Mutating an antibody against a bacterial ABM domain-containing protein

The target is a bacterial ABM domain-containing protein: MLVVNRFRVPLEEGETFRAELETAHVALAACVGYVDGEIGRNVDEPGLWVLTTRWENVGSYRRALSSYDVKLRAVMVLSRAIEEPSAYEPAGPGTTLNIESTRSLG

The starting antibody Fv, numbered sequentially along each chain, is: VH: QVQLVQSGAEVKKPGASVKVSCKAFGYTFTDYGIHWVRQAPGQGLEWVGWIIPEIGGSRYAQKFQGRVTMTRDTSISTAYMELSRLRSDDTAVYYCARDMKDEFDILESWGQGTMVTVSS VL: DIQMTQSPSSVSASVGDRVTIACQASQYISDFLNWYQQRPGKAPQLLIYKATTLHSGVPSRFSGSGSGTDFTLTINSLQPEDFATYYCQQAFGLDPTFGGGTKLEIK

A model of the two together, with the target as the first chain:
């Protein structure tokens, strides 16, 4: 399970945002079922940031989002993400595509 | 012992606003989330939103976006829910509920409820 | 939003009976399912969380089962204080949602 959150941040806020996003990432990384993740910044648009995380399954990701620590430490930063679908099933060679129709983003 | 004590019943006309309070006792107010849930007469439970008292951050059900505001005053351990542009179908009992430790979306402790009646 | 469907909407039973109440989610929710009891004129109370775990102080005649989309609340040896309305609630989506409720009445 891959989760991708993108952020548009003013250049002058970059270092503060970096610290906030690192705090959010640490909270997510402490959750059961977290695999790995990375914070990046776009090479052409330095106001565009990304947090990518990988999870064992959608259940572990949703359980992490339901924890108080993630709500406290991460949700306000993650709420600044661009409004777009963020959760992706693996689709590389040898995977099974399990989602066959558009779903609510609830 | 954990207790959530809500403000008294309110009668309002359509177009008005109402602000319901929820005072917390018996625990550290800023360590837990507060949900608001309503129940129209004879109907089921409907989630309105939540607030994180530590930071004041909130999330609302889409149905209430633009009409509801959730706030808190940590100095008196009190959460508030304000609903504006009231309609007759907003008539309901409004509950506050505290989460379970480390399980934000499990509603462990509930207030007694506040009846809000909207009538012309 | 994840829709929660409860059945039946009401059930009549006698003291001592076994009662089962069903709850179905519109999509996969793992074990992120809670049950609440609401006695007439009272606030809801948590009974079961994470589908199967009894909340502190809840009698052992209550049990929960299920995972994924289909969940069941069972009351063994029904007592007079168990005549109430029961709600399921999913905690999987970003916004919690409740089932429509099941009213348990004296036969």
């Amino acid at each position: 399970m891959l989760v991708v959150n993108r952020f548009r941040v003013p250049l002058e806020e970059g270092e503060t945002f970096r610290a906030e996003l690192e705090t959010a990432h640490v909270a997510l990384a402490a959750c059961v079922g977290y695999v790995d993740g990375e914070i990046g910044r776009n090479v052409d648009e330095p106001g565009l940031w990304v947090l990518t995380t990988r999870w064992e399954n959608v259940g572990s990701y949703r359980r992490a989002l339901s924890s108080y620590d993630v709500k406290l430490r991460a949700v306000m930063v993650l709420s600044r993400a661009i409004e777009e679908p963020s959760a992706y099933e693996p689709a590389g060679p040898g995977t099974t595509l399990n989602i066959e129709s558009t779903r609510s983003l609830g | 012992q954990v207790q959530l004590v809500q403000s008294g019943a309110e009668v309002k006309k359509p177009g008005a606003s109402v602000k319901v309070s929820c005072k917390a006792f018996g625990y550290t107010f800023t360590d837990y989330g507060i949900h608001w849930v309503r129940q129209a007469p004879g109907q089921g439970l409907e989630w309105v939103g939540w607030i994180i008292p530590e930071i004041g951050g909130s999330r609302y059900a889409q149905k209430f976006q633009g009409r509801v505001t959730m706030t808190r005053d940590t100095s008196i351990s009190t959460a508030y829910m304000e609903l504006s542009r009231l309609r007759s179908d907003d008539t309901a009992v409004y509950y506050c509920a505290r989460d379970m430790k480390d399980e934000f979306d499990i509603l462990e402790s509930w207030g007694q409820g506040t009846m809000v009646t909207v009538s012309s | 939003d994840i829709q929660m469907t409860q059945s039946p909407s009401s059930v009549s039973a006698s003291v001592g009976d076994r009662v089962t109440i069903a709850c179905q989610a519109s999509q996969y929710i793992s074990d992120f399912l809670n049950w609440y009891q609401q006695r007439p004129g009272k606030a809801p109370q948590l009974l079961i969380y994470k589908a199967t775990t009894l909340h502190s102080g809840v009698p052992s005649r209550f049990s929960g089962s299920g995972s994924g989309t289909d969940f069941t609340l069972t009351i063994n040896s029904l007592q007079p204080e168990d005549f109430a309305t029961y709600y399921c609630q999913q905690a999987f989506g970003l916004d919690p949602t409740f089932g429509g409720g099941t009213k348990l009445e004296i036969k």

All structures and outcomes here are computed predictions, not measurements, and real binding may differ.

Trial 1. Problem: Is the heavy-chain Ile55→Asn + light-chain Phe32→Leu variant predicted to bind worse than the starting design? Solution: No, far better, and it becomes the current lead. Asn55 still rests against target Leu72, and its amide adds a hydrogen bond to that residue's backbone. The smaller Leu32 leaves target Arg62 but stays against Arg63, which gains a hydrogen bond from light-chain Ser30. Either mutation could be responsible.

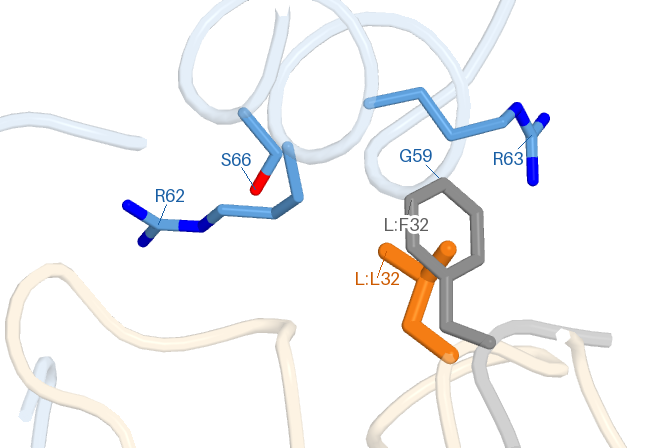
Light-chain Phe32→Leu, with the old side chain gray, the new one orange, and target Gly59, Arg62, Arg63 and Ser66 blue. These views use one predicted model apiece and draw its polar contacts as dashes; a bond that most other predictions lack is treated as absent in the text.

Trial 2. Problem: After heavy-chain Asn55→Ile + light-chain Gln27→Lys, is the antibody expected to bind worse than the current lead? Solution: No, about the same, so the lead stays. Hydrogen bonds to the backbones of target Leu72 and Ser104 disappear, while heavy-chain Trp50 reaches target Met76 and light-chain Leu94 reaches target Leu65. That Ile55 returns so cheaply suggests light-chain Leu32 drives the earlier gain, unless Lys27 is compensating.

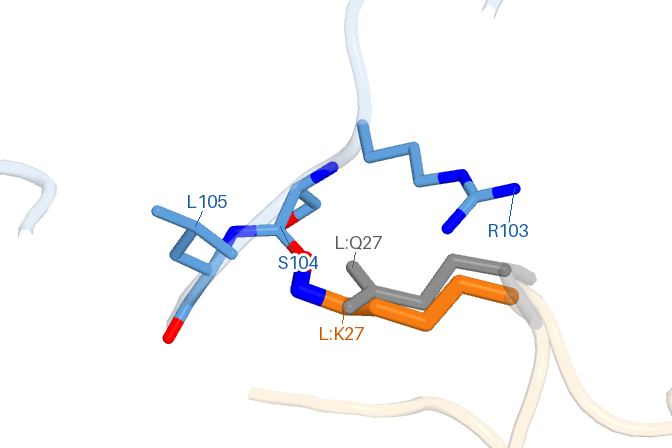
Light-chain Gln27→Lys beside target Arg103, Ser104 and Leu105.

Trial 3. Problem: May I ask whether heavy-chain Tyr32→Leu + Glu54→Tyr is bad news for predicted binding? Solution: Yes, very bad news. In the lead, Tyr32 grazes target Tyr68 and Glu54 lies against target Leu72. The variant cannot be placed reliably on the target, and these modest contacts do not explain so large a loss.

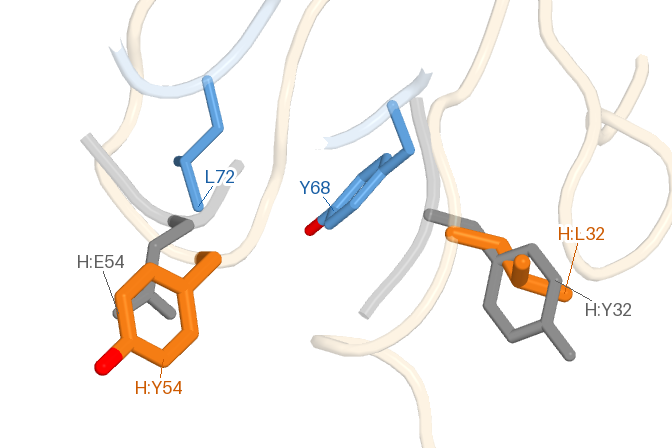
Heavy-chain Tyr32→Leu + Glu54→Tyr with target Tyr68 and Leu72.

Trial 4. Problem: Is the heavy-chain Glu54→Val + Phe104→Asp variant expected to bind worse? Solution: Yes, far worse, with no dependable binding arrangement. Phe104 normally sets its ring against target Tyr68 and Lys71 while its backbone hydrogen-bonds to that of target Ser66. A short, charged aspartate probably cannot replace that nonpolar surface, though changing Glu54 beside target Leu72 may also hurt.

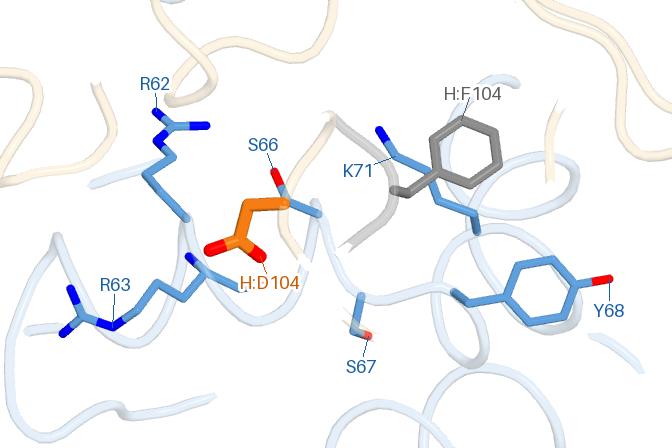
Heavy-chain Phe104→Asp, overlaid on the earlier design's pose, near target Ser66, Tyr68 and Lys71.

Trial 5. Problem: Does heavy-chain Tyr32→Leu + Asn55→Pro make a worse predicted binder than the current lead? Solution: Yes, a much worse one, whose position is uncertain. Proline lacks the amide that Asn55 offers to target Leu72 and may distort the loop. However, the ring beside target Tyr68 is also gone, so the cause is unclear.

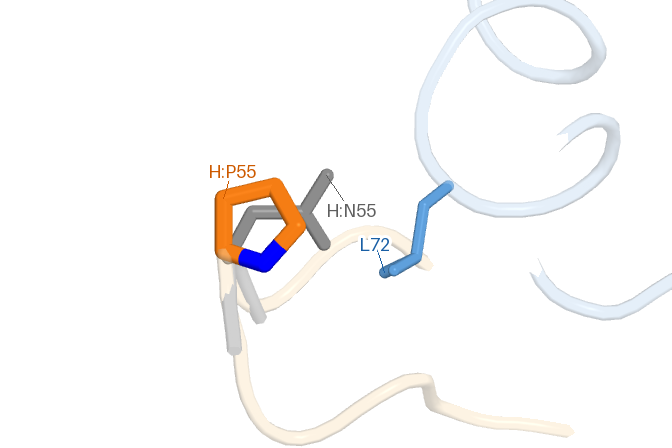
Heavy-chain Asn55→Pro beside target Leu72.

Trial 6. Problem: Is heavy-chain Asp105→Glu + light-chain Phe92→Arg bad news for modelled binding? Solution: Yes, very bad, and no credible complex emerges. Asp105 forms a salt bridge with target Lys71 and a hydrogen bond with target Ser66, which the longer glutamate may overshoot. Arg92 would bring positive charge where phenylalanine meets target Val58 and Arg62, possibly repelling the latter.

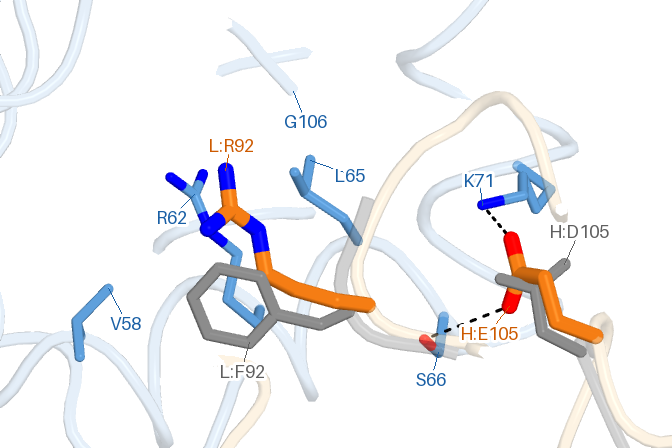
Heavy-chain Asp105→Glu + light-chain Phe92→Arg near target Val58, Arg62, Ser66 and Lys71.

Trial 7. Problem: Is the heavy-chain Asp31→Ser + Ile52→Val variant predicted to bind worse? Solution: Yes, worse. Ser31 skims target Tyr68 as aspartate does, and Val52 keeps isoleucine's contacts with target Tyr68, Lys71 and Leu72. The contacts offer no clear explanation, although the smaller valine may fill the space less snugly.

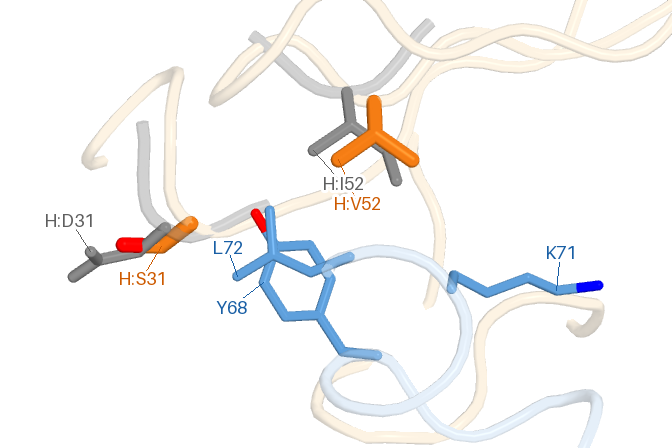
Heavy-chain Asp31→Ser + Ile52→Val with target Tyr68, Lys71 and Leu72.

Trial 8. Problem: After heavy-chain Phe104→Asn + light-chain Tyr28→Thr, is computed binding weaker than the current lead's? Solution: Yes, far weaker, without a trustworthy placement. The heavy chain loses its ring against target Tyr68 and Lys71, and the light chain its ring against target Val58. Together with trial 4, this suggests that small polar side chains suit position 104 poorly.

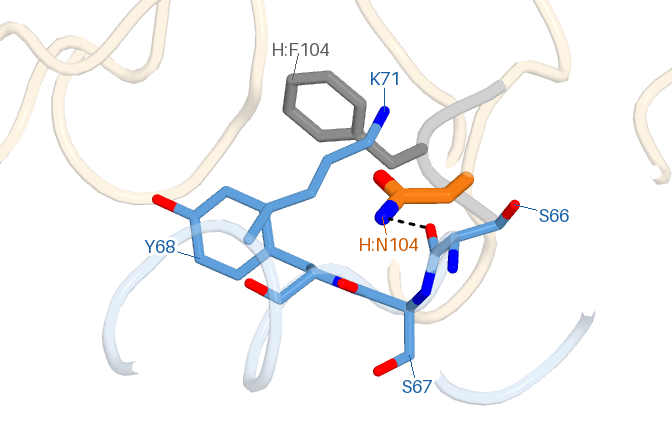
Heavy-chain Phe104→Asn near target Ser66, Ser67, Tyr68 and Lys71.

Trial 9. Problem: Might heavy-chain Tyr32→Ile + Ser58→Met be bad news for predicted binding? Solution: Yes, very bad news, and the complex is ill defined. Tyr32 and Ser58 only brush target Tyr68 and Met76, respectively, so lost contacts explain little. Tyr32 may instead help shape the antibody's loops.

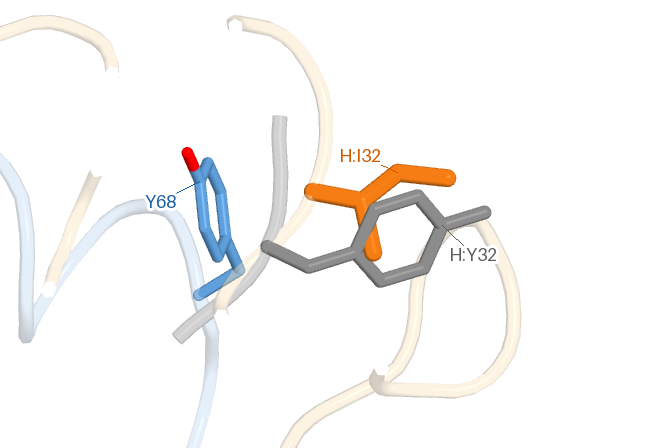
Heavy-chain Tyr32→Ile beside target Tyr68.

Trial 10. Problem: Should we expect the heavy-chain Gly33→Met + Glu54→Leu variant to bind worse? Solution: Yes, far worse, with no settled position. Gly33 sits just within reach of target Tyr68, where methionine may not fit. Leucine could in principle suit target Leu72, but it removes the charge of Glu54, and the effects cannot be separated.

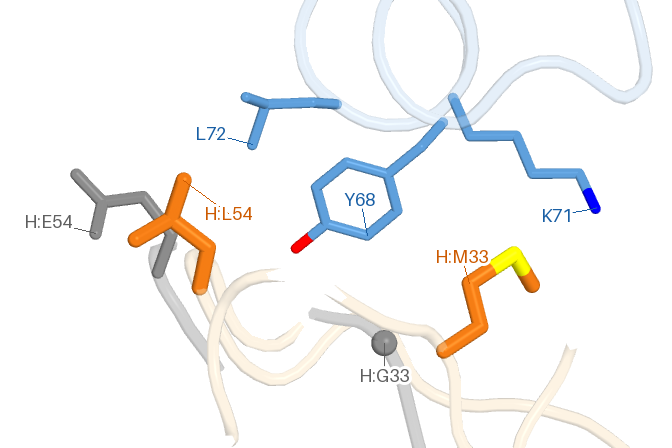
Heavy-chain Gly33→Met + Glu54→Leu with target Tyr68, Lys71 and Leu72.

Trial 11. Problem: Does heavy-chain Asp102→Asn + light-chain Leu94→Tyr leave a poorer predicted binder than the current lead? Solution: Yes, a poorer one. Asn102 stays loosely near target Ser66 and Ser67 but loses touch with Tyr68. Tyr94 presses against target Leu65 while giving up glancing contacts with target Lys71 and Gly106. Closer packing at one spot need not improve the whole.

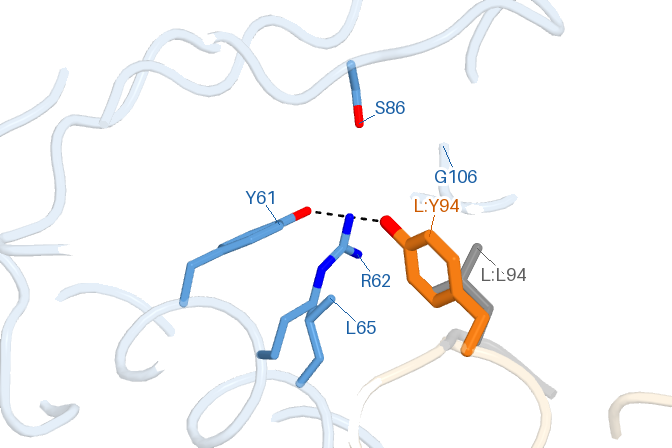
Light-chain Leu94→Tyr near target Tyr61, Arg62 and Leu65.

Trial 12. Problem: May I ask if heavy-chain Tyr32→Val + Trp50→Pro bodes ill for modelled binding? Solution: Yes, very much so, and no reliable complex results. Proline cannot reproduce the broad surface that Trp50 lays against target Lys71 and Val75, and it may disturb the backbone. Losing Tyr32 could again contribute.

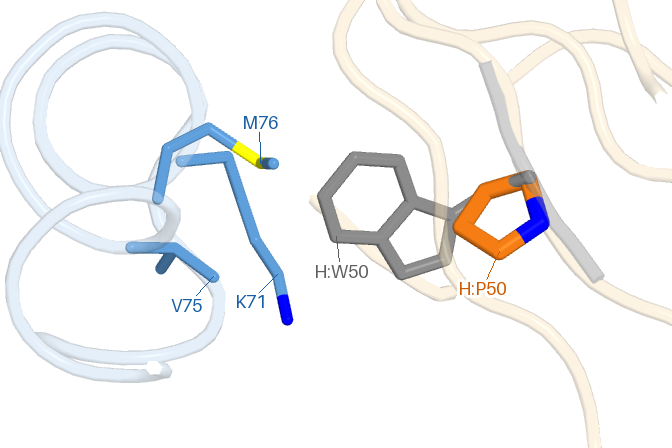
Heavy-chain Trp50→Pro, overlaid on the earlier design's pose, with target Lys71, Val75 and Met76.

Trial 13. Problem: Is the heavy-chain Tyr32→Ser + Asp105→Leu variant predicted to bind worse? Solution: Yes, far worse, and its placement is doubtful. Leucine's side chain can neither pair with the charge of target Lys71 nor hydrogen-bond to target Ser66. That is a plausible cause, but Tyr32 changes too.

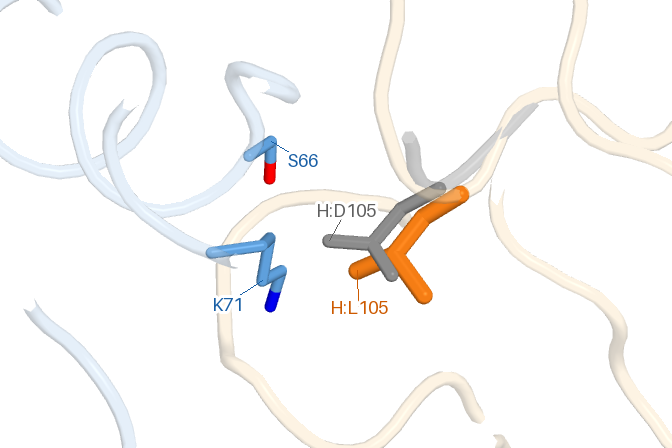
Heavy-chain Asp105→Leu, overlaid on the earlier design's pose, with target Ser66 and Lys71.

Trial 14. Problem: After heavy-chain Gly57→Phe + light-chain Phe92→Gly, is the antibody expected to bind worse than the current lead? Solution: No, better, and both mutations carry forward. Phe57 covers nonpolar target Val75 and Met76, where glycine hardly reaches. Gly92 trades ring contacts with target Val58 and Arg62 for a backbone hydrogen bond to Arg62, which light-chain Gln27 and Tyr28 now also hydrogen-bond. Together these gains apparently outweigh losses that include hydrogen bonds to target Ser66.

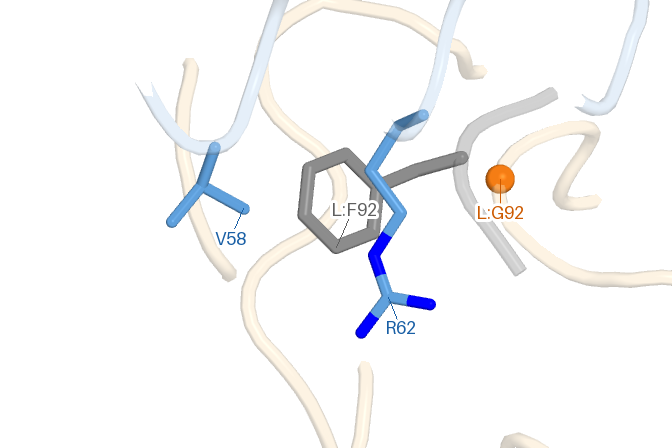
Light-chain Phe92→Gly beside target Val58 and Arg62.

Trial 15. Problem: Is heavy-chain Gly33→Gln + Arg59→Val bad news for computed binding? Solution: Yes, very bad, leaving no convincing fit. As in trial 10, a side chain at position 33 may crowd target Tyr68. Arg59 only skirts target Val75 and Ser79 in this lead, but its replacement could still matter.

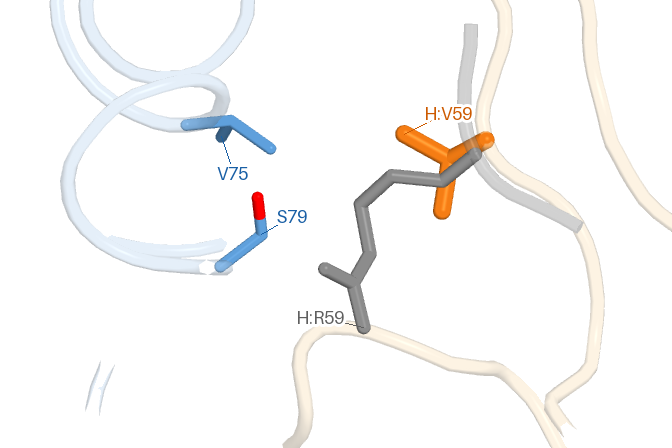
Heavy-chain Arg59→Val beside target Val75 and Ser79.

Trial 16. Problem: Is the heavy-chain Ile52→Tyr + light-chain Tyr28→Thr variant expected to bind worse? Solution: No, better, and it becomes the current lead. Tyr52 keeps target Leu72 and exchanges Lys71 for Tyr68, perhaps benefiting from ring-to-ring contact. Heavy-chain Trp50 and Phe57 also close on Leu72 as Glu54 leaves it. Thr28 releases target Val58 but retains the backbone hydrogen bond to target Arg62. Its acceptance here points to heavy-chain Phe104→Asn as the likelier problem in trial 8.

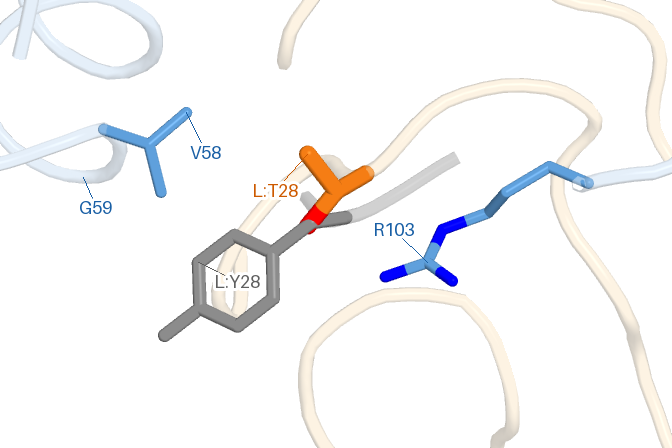
Light-chain Tyr28→Thr near target Val58, Gly59 and Arg103.

Trial 17. Problem: Does heavy-chain Arg59→Leu + Phe104→Tyr give a worse predicted binder than the current lead? Solution: Yes, far worse. Leu59 stays against target Val75 and Met76 but loses the hydrogen bond that Arg59 now makes to target Ser79. Tyr104 touches more of the target and hydrogen-bonds to its Leu65 backbone, yet light-chain Gly92 and Leu94 lose their backbone hydrogen bonds to target Arg62 and Lys71. The added hydroxyl may unsettle its neighbours.

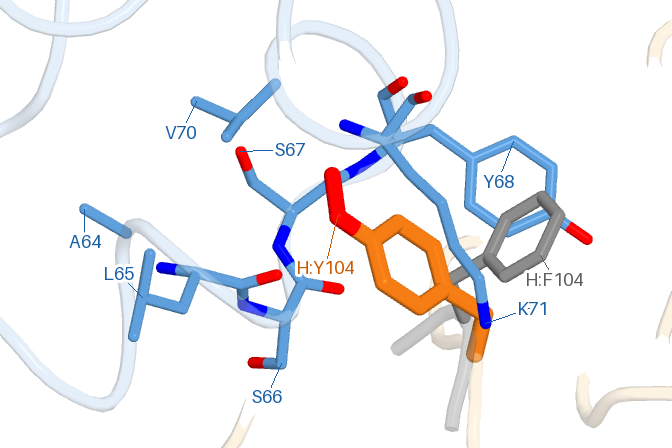
Heavy-chain Phe104→Tyr near target Leu65, Ser66, Tyr68 and Lys71.

Trial 18. Problem: May I ask whether heavy-chain Glu103→Asp + Asp105→Gly is bad news for predicted binding? Solution: Yes, very bad news. Position 103 keeps its charge and remains peripheral, whereas Gly105 has no lasting contact with the target. Losing the salt bridge to target Lys71 and the backbone hydrogen bond to target Ser66 is the likelier cause.

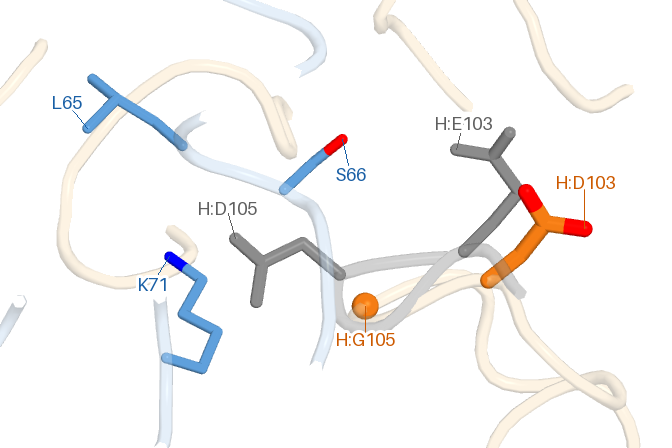
Heavy-chain Glu103→Asp + Asp105→Gly with target Leu65, Ser66 and Lys71.

The best design overall comes from trial 16 and is predicted to bind far better than the start, with a confidently modelled interface. It carries heavy-chain Ile52→Tyr + Ile55→Asn + Gly57→Phe and light-chain Tyr28→Thr + Phe32→Leu + Phe92→Gly: VH: QVQLVQSGAEVKKPGASVKVSCKAFGYTFTDYGIHWVRQAPGQGLEWVGWIYPENGFSRYAQKFQGRVTMTRDTSISTAYMELSRLRSDDTAVYYCARDMKDEFDILESWGQGTMVTVSS VL: DIQMTQSPSSVSASVGDRVTIACQASQTISDLLNWYQQRPGKAPQLLIYKATTLHSGVPSRFSGSGSGTDFTLTINSLQPEDFATYYCQQAGGLDPTFGGGTKLEIK

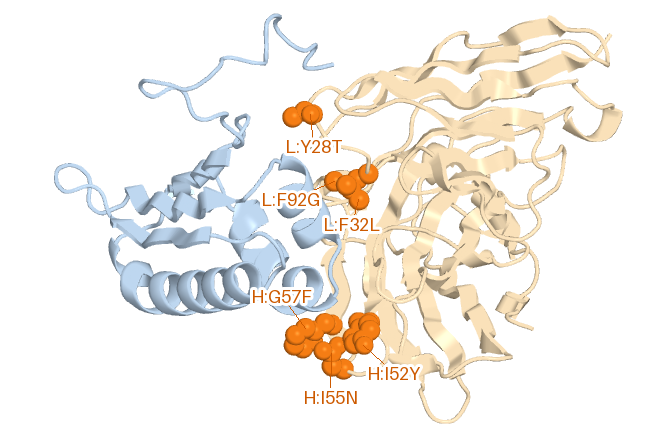
The whole final complex, with the target pale blue, the antibody pale orange, and side chains that differ from the start as orange spheres.

The predictions favor aromatic side chains around target Tyr68, Lys71 and Leu72, supplied by heavy-chain Trp50, Tyr52, Phe57 and Phe104. They also favor precise polar partners: heavy-chain Asp105 for target Lys71, heavy-chain Arg59 for target Ser79, and backbone hydrogen bonds to target Ser66. Around target Arg62 and Arg63, rings seem dispensable, with light-chain Leu32 providing nonpolar contact and Gln27, Thr28 and Gly92 hydrogen-bonding to Arg62.

Because mutations come in pairs, the warnings for single positions are inferences. In the heavy chain, the predictions disfavor replacing Phe104 or Asp105, even with close relatives, putting proline at 50 or 55, and making 59 nonpolar. They also favor keeping heavy-chain Tyr32, Gly33 and Glu54, however little those residues touch the target.